# Fitting a nanobody to a helical patch of a prasinovirus enzyme

A patch that mixes hydrophobic side chains with lysine and arginine poses an awkward chemical problem: a binder has to cover the nonpolar surface without stranding the charges around it. Here the patch belongs to adenosylmethionine decarboxylase from an unclassified Prasinovirus, and the binder is a 118-residue nanobody.

Target sequence: MKHLIGLLEDCEIKTIQELDERMTRVAKFCEFTVVSQAFHQFEPFGATGVLVLAESHFSAHTYPEHRKVYLDVFCCSADFDPKKCAKIIEIIFGGKLEWQVVIR

Starting nanobody: QVQLVESGGGLVQAGGSLRLSCAASGSSFVLHAMGWYRQAPGKERELVAAIGRSGGSTYYADSVKGRFTISRDNAKNTVYLQMNSLKPEDTAVYYCAAHLYSTPYLYWGQGTQVTVSS

A model of the two together, with the target as the first chain:
């Protein structure tokens, strides 16, 4: 199974609403099926969240004070294309994604 | 509240070119990411190309790299797909899709048929 892990540079996300919108847009563009979600708001700002996918998860944790987002996409589908997913994340979140794939 | 309308599909011989257009219309909207998907009979829909709001960030499926070019005109709320060196395996219904800034919902067009004959 392929596990995309990544760090977005130059991306400032402060709130649950911002993170949810971006993560959900990536999921729809990549045609992942979202079955549930959980988010937490940090003070004064910053958020962490998980989208539960039909076949795995997509998680992200933001550090807006450093303009960074740490994220991962773990997908059990044989059709999962991490390179495609990484490009869509950059298109939708903005910033520059440094990423790698771990085979698990 | 937004409608996406594709145009430019049709029948073309292998090696030929087509330019697809997708215009968005409606009230009070701003487009975010846009893309082109295709679905051949009996196959799952696949993302062919995608483009961010600024036009600089793009994605292409490996099967179309170097042959297809996505572009957008934000003043016209239109995304384009220039398809060159067409092959019979490019035969599919091509769908335009877009996000708005106001909602995470992905809007879809009705699709336009592209048929490439040998």
């Amino acid at each position: 199974m392929k596990h995309l892990i990544g760090l977005l540079e130059d991306c400032e996300i402060k709130t649950i609403q911002e993170l949810d919108e971006r993560m959900t847009r990536v999921a729809k563009f990549c045609e992942f099926t979202v079955v549930s979600q959980a988010f937490h708001q940090f003070e004064p700002f910053g958020a962490t969240g998980v989208l539960v996918l039909a076949e795995s998860h997509f998680s992200a944790h933001t550090y807006p004070e450093h303009r960074k987002v740490y994220l991962d996409v773990f997908c059990c589908s044989a059709d999962f294309d991490p390179k495609k997913c990484a490009k869509i994340i950059e298109i939708i979140f903005g910033g520059k994604l440094e990423w790698q794939v771990v085979i698990r | 509240q937004v409608q996406l309308v594709e145009s430019g599909g049709g029948l073309v011989q292998a090696g030929g070119s087509l330019r697809l257009s997708c215009a968005a219309s409606g009230s009070s909207f701003v487009l975010h990411a846009m893309g082109w998907y295709r679905q051949a009979p009996g196959k799952e829909r696949e993302l062919v190309a995608a483009i961010g709001r600024s036009g600089g960030s793009t994605y292409y499926a490996d099967s179309v790299k170097g042959r297809f070019t996505i572009s957008r005109d934000n003043a016209k709320n239109t995304v384009y797909l220039q398809m060159n060196s067409l092959k019979p395996e490019d035969t599919a219904v091509y769908y335009c899709a877009a996000h708005l800034y106001s909602t995470p919902y992905l809007y879809w067009g009705q699709g336009t048929q592209v048929t490439v004959s040998s």

Numbering is sequential along each chain, with no antibody scheme applied. Every structure and outcome here is a computed view of the interface, not a laboratory result.

The site spans two helical stretches of the target, one carrying R25, K28 and F29, the other K84, K87, I88, I91 and I92. At the start, the nanobody's A33, Y37, L47, A50, H99 and L106 gather around F29, while its CDR3 backbone hydrogen-bonds to R25. Each variant is built on the best design so far, the incumbent, and compared with it.

## CDR3 and the surface facing F29

The binder bearing S102G is predicted to fall far short of the incumbent. S102, in CDR3, only grazes the target's R25, yet with glycine the complex has no reliable pose. So light a contact hardly explains this. Perhaps the added flexibility unsettles the neighbouring backbone that holds R25.

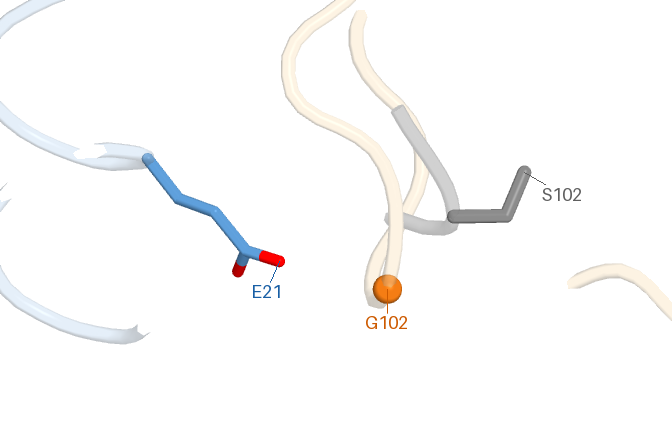
S102G near target E21, with the old side chain in gray, the new one in orange and target residues in blue. These views use one predicted model apiece and draw its polar contacts as dashes; the text follows the consensus of the predictions, so the two can differ.

The G35N variant is expected to bind far less tightly. G35, at the end of CDR1, just brushes the target's F29, and no dependable arrangement emerges with asparagine. I suspect there is little room for a side chain here, particularly a polar one beside an aromatic ring.

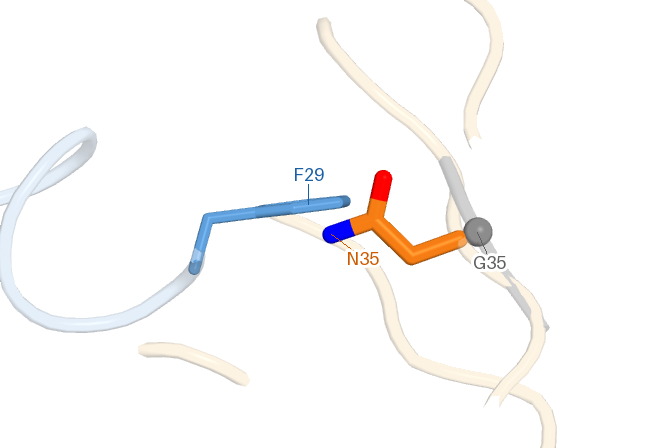
G35N laid onto the earlier pose, with target F29.

When G35D/P104G is introduced, the modelled complex is much weaker, with no trustworthy pose. Aspartate would put a charge beside the target's F29, while glycine removes the CDR3 proline that rests on T24 and restrains the loop. Either could be responsible.

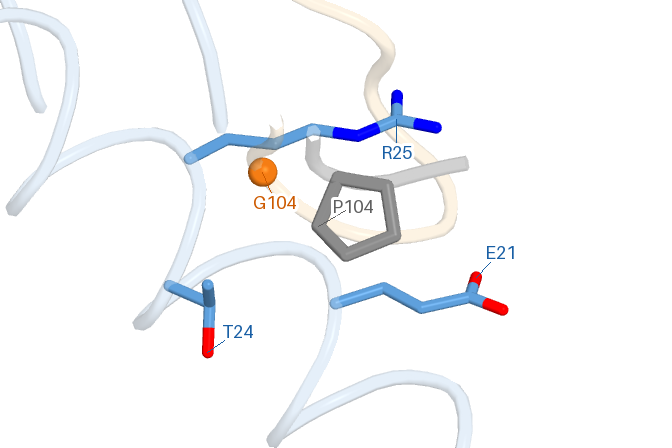
P104G laid onto the earlier pose, with target E21, T24 and R25.

What Y105T does to predicted binding is strengthen it. Tyrosine and threonine alike make only glancing contact with the target's K28 from this CDR3 position, but the binder's H32 now packs against R25. The benefit may be indirect, with a smaller side chain letting the loops settle differently. This variant becomes the incumbent.

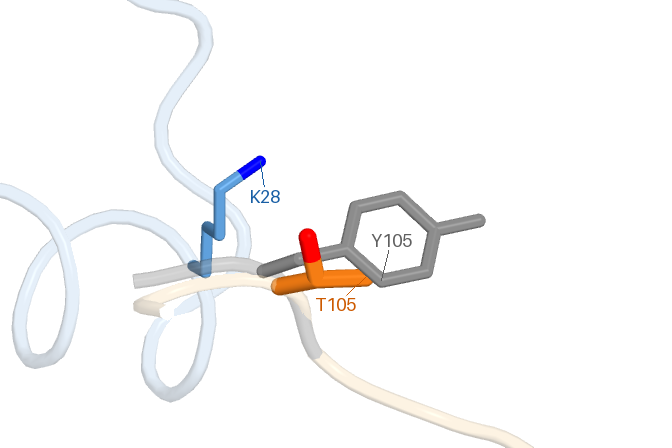
Y105T beside target K28.

The binder bearing M34A/H99F outperforms the incumbent in the prediction. Position 34, in CDR1, stays at the fringe of the target's F29. In CDR3, phenylalanine gives up histidine's hydrogen bond to the R25 backbone, keeps the packing on R25, K28 and F29, and reaches I92 too. A nonpolar ring plausibly suits this hollow between helices, though the pair shares the credit.

Elsewhere, the binder's H32 gains a hydrogen bond to R25 and S57 packs on I91. Its P104 trades packing on T24 for a backbone hydrogen bond to K28, and Y101 loses its backbone bond to R25. Both substitutions are carried forward.

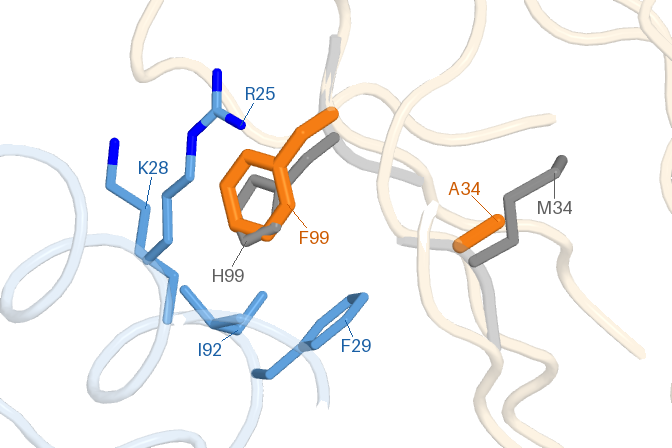
H99F and M34A with target R25, K28, F29 and I92.

## The loops around F29, I91 and I92

The A33P/G52S variant is predicted to bind less tightly. In CDR1, proline keeps alanine's contact with the target's F29 and adds I92, while the CDR2 serine turns a faint touch on I91 into packing. However, the binder's H32 loses its hydrogen bond to R25. The extra contacts may come at a cost in backbone geometry, since both substitutions restrict it.

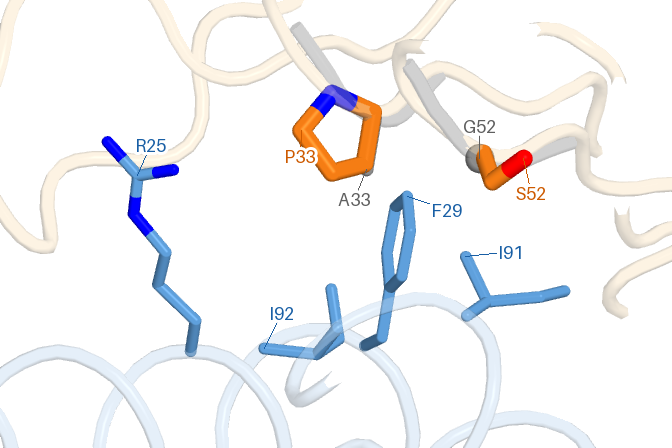
A33P and G52S with target R25, F29, I91 and I92.

With I51L/L106P introduced, the computed complex is far weaker. Position 51, in CDR2, remains marginal to the target's I91, but proline at 106 abandons the leucine's packing on K28 and F29. The binder's F99 also loses I92, and P104 its bond to K28. New contacts from its H32, Y37 and S57 do not compensate. A disrupted CDR3 is the likelier cause, although I51L is not tested alone.

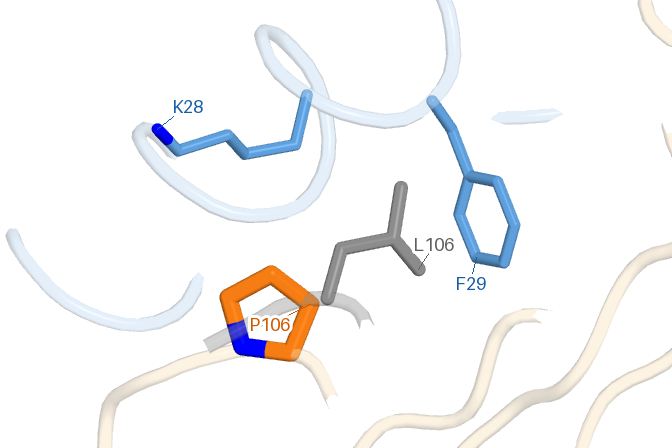
L106P with target K28 and F29.

The effect of A33P/G56R on predicted binding is to weaken it greatly. Beforehand, A33 lies against the target's F29 and G56, in CDR2, has no lasting contact; afterwards the binder cannot be placed reliably. A33P retained a pose alongside G52S, which casts suspicion on the arginine or the combination. Losing a loop glycine and adding positive charge against a basic site could both hurt.

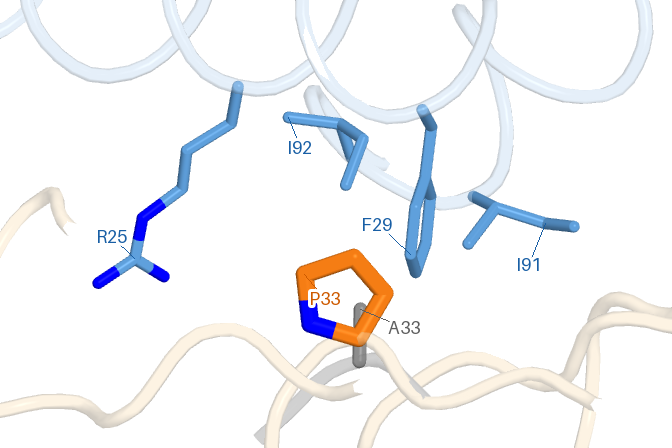
A33P laid onto the earlier pose, with target R25, F29, I91 and I92.

The binder bearing G52S/P104Y badly underperforms the incumbent in the model. G52 skims the target's I91 and P104 binds K28 through its backbone, but the variant has no credible pose. Since G52S has already appeared in a docked complex, the bulky tyrosine is a reasonable suspect, without being proven so.

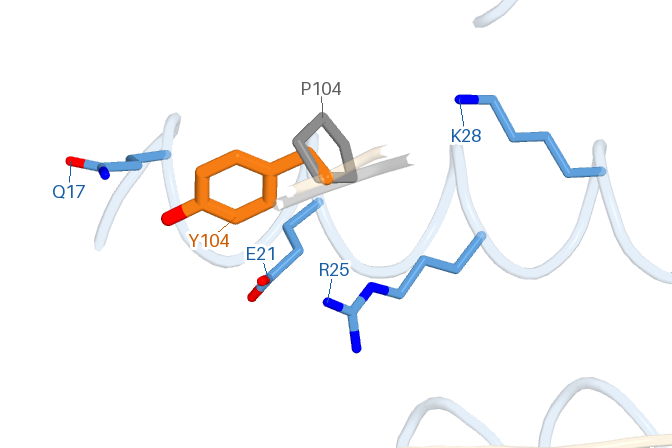
P104Y laid onto the earlier pose, with target Q17, E21, R25 and K28.

The Y101I variant is expected to bind about as tightly as the incumbent, which stays in place. Either CDR3 side chain only grazes the target's R25, so the aromatic ring appears dispensable. The hydrogen bond from the binder's H32 to R25 disappears here as well, suggesting that its loss alone does not explain A33P/G52S.

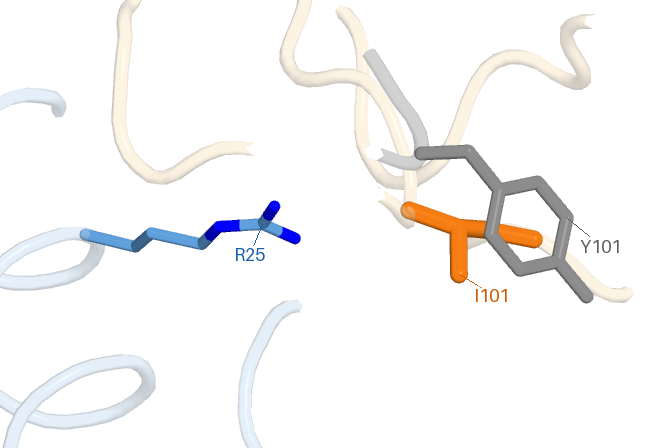
Y101I beside target R25.

When A50P is introduced, the predicted complex is much weaker and lacks a convincing pose. In the incumbent, A50 sits at the start of CDR2, barely reaching the target's I91. Proline removes a backbone NH and fits poorly within a β-strand, so the damage probably lies in the nanobody's own structure.

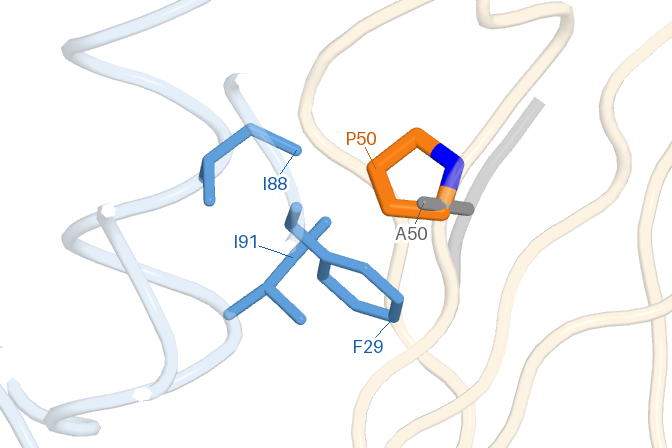
A50P laid onto the earlier pose, with target F29, I88 and I91.

What A33W/A50W does to modelled binding is weaken it severely. The two alanines meet the target's F29 and, faintly, I91; with tryptophans, no reliable pose remains. Hydrophobic character is evidently not enough, and two indole rings probably overfill the space between the proteins.

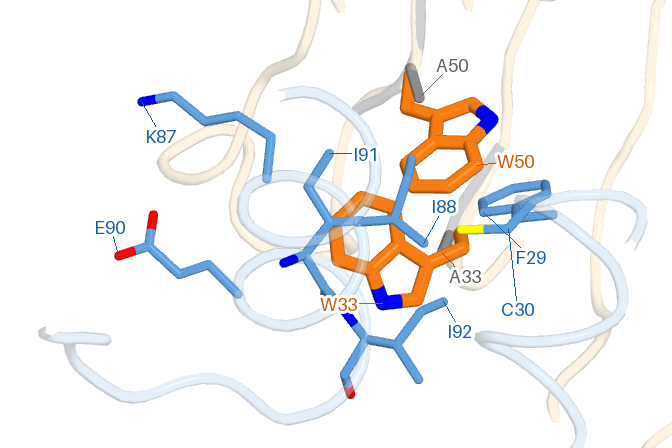
A33W and A50W laid onto the earlier pose, with target residues including F29, I88, I91 and I92.

The binder bearing A34P/T105A is predicted to do far worse than the incumbent. Position 34 loses its slight contact with the target's F29, while 105 still only brushes K28. The binder's H32 gains contacts with I92, but its Y37 loses packing on E31, F99 on I92 and L106 on K28. Such scattered changes suggest that proline distorts the strand after CDR1, though T105A may contribute.

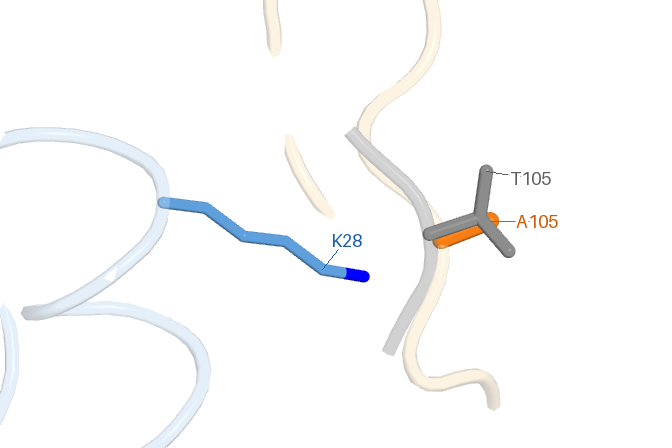
T105A beside target K28.

## The charged rim and its neighbours

The G35I/Y59D variant is expected to bind far less tightly, and the model finds no dependable pose. Y59, in CDR2, lies against the target's K84 and K87. Aspartate offers those lysines a complementary charge but removes the ring that packs on them. Isoleucine may meanwhile crowd F29: like asparagine and aspartate at 35, it adds a side chain where glycine has none. The failure therefore cannot be pinned on Y59D.

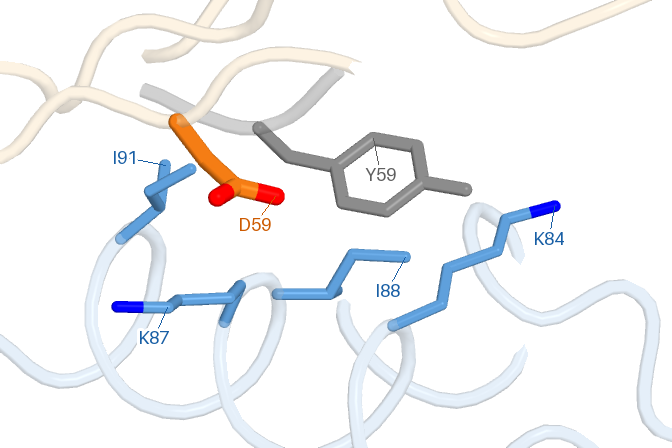
Y59D laid onto the earlier pose, with target K84, K87, I88 and I91.

When H32D is introduced, the predicted complex is tighter. This CDR1 position exchanges a hydrogen bond to the target's R25 for a salt bridge, a carboxylate being a natural partner for the guanidinium group. The binder's R53 also comes near R25, but the new ion pair seems to outweigh any repulsion. H32D joins the incumbent.

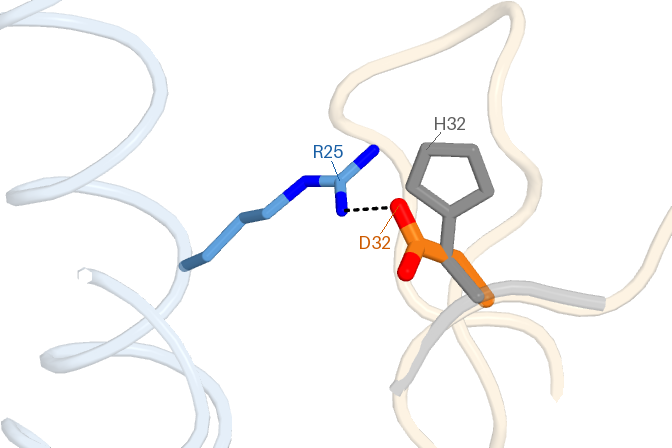
H32D with target R25.

What V30R/P104T does to computed binding is strengthen it. Neither valine nor arginine at CDR1 position 30 makes a persistent target contact. Threonine at 104 keeps the backbone hydrogen bond to the target's K28 and adds packing on E21 and T24. A compact, branched side chain may fit this helix face better than glycine or tyrosine, but every change at 104 has a companion, and an indirect effect of R30 remains possible. Both substitutions are kept.

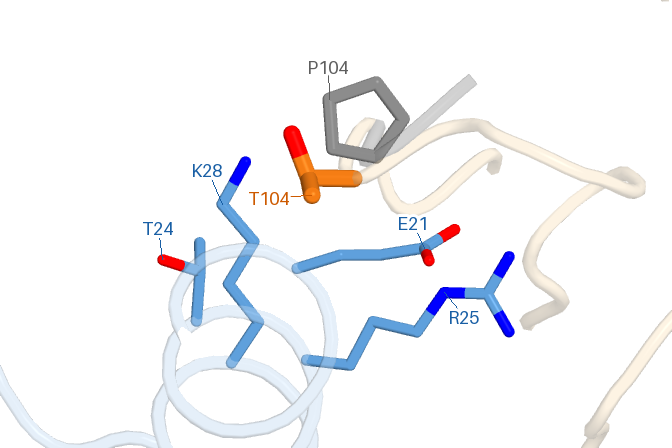
P104T with target E21, T24, R25 and K28.

## What this target wants

The best design overall carries V30R/H32D/M34A/H99F/P104T/Y105T. It is predicted to bind far better than the starting nanobody, and its interface is modelled with confidence.

Final nanobody: QVQLVESGGGLVQAGGSLRLSCAASGSSFRLDAAGWYRQAPGKERELVAAIGRSGGSTYYADSVKGRFTISRDNAKNTVYLQMNSLKPEDTAVYYCAAFLYSTTTLYWGQGTQVTVSS

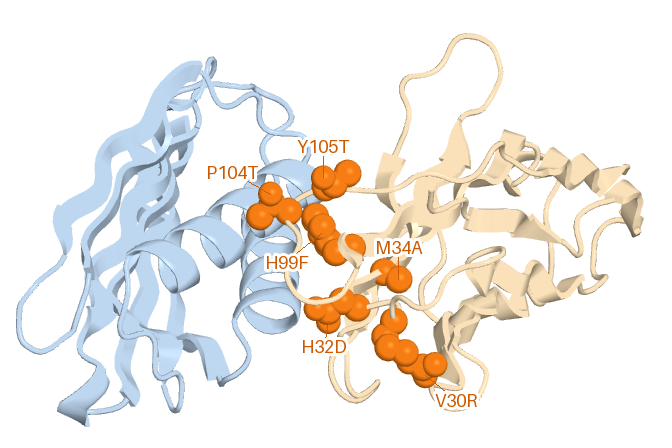
The final complex, with the target in pale blue, the binder in pale orange and side chains that differ from the start as orange spheres.

The predictions favor a close, largely nonpolar fit around the target's F29, supplied by the binder's A33, Y37, F99 and L106, with F99 reaching across to I92. The target's R25 is best served by an acidic side chain at binder position 32 and by backbone hydrogen bonds from L100 and T103. Threonine suits binder positions 104 and 105, whereas 101 accepts either tyrosine or isoleucine.

Around this core, the favored design keeps its R45 paired with the target's E31, L47 against K84 and I88, S57 against I91, and Y59 along K84 and K87. Like charges remain close between binder E44 and target D79, binder K65 and target K83, and binder R53 and target R25; relieving them is untested.

The predictions argue against a side chain at binder position 35, glycine at 102 and proline at 50. Less directly, since the substitutions come in pairs, they disfavor proline at 33, 34 or 106 and large aromatics at 33, 50 or 104. Even a residue that scarcely touches the target may be holding the binding surface in shape.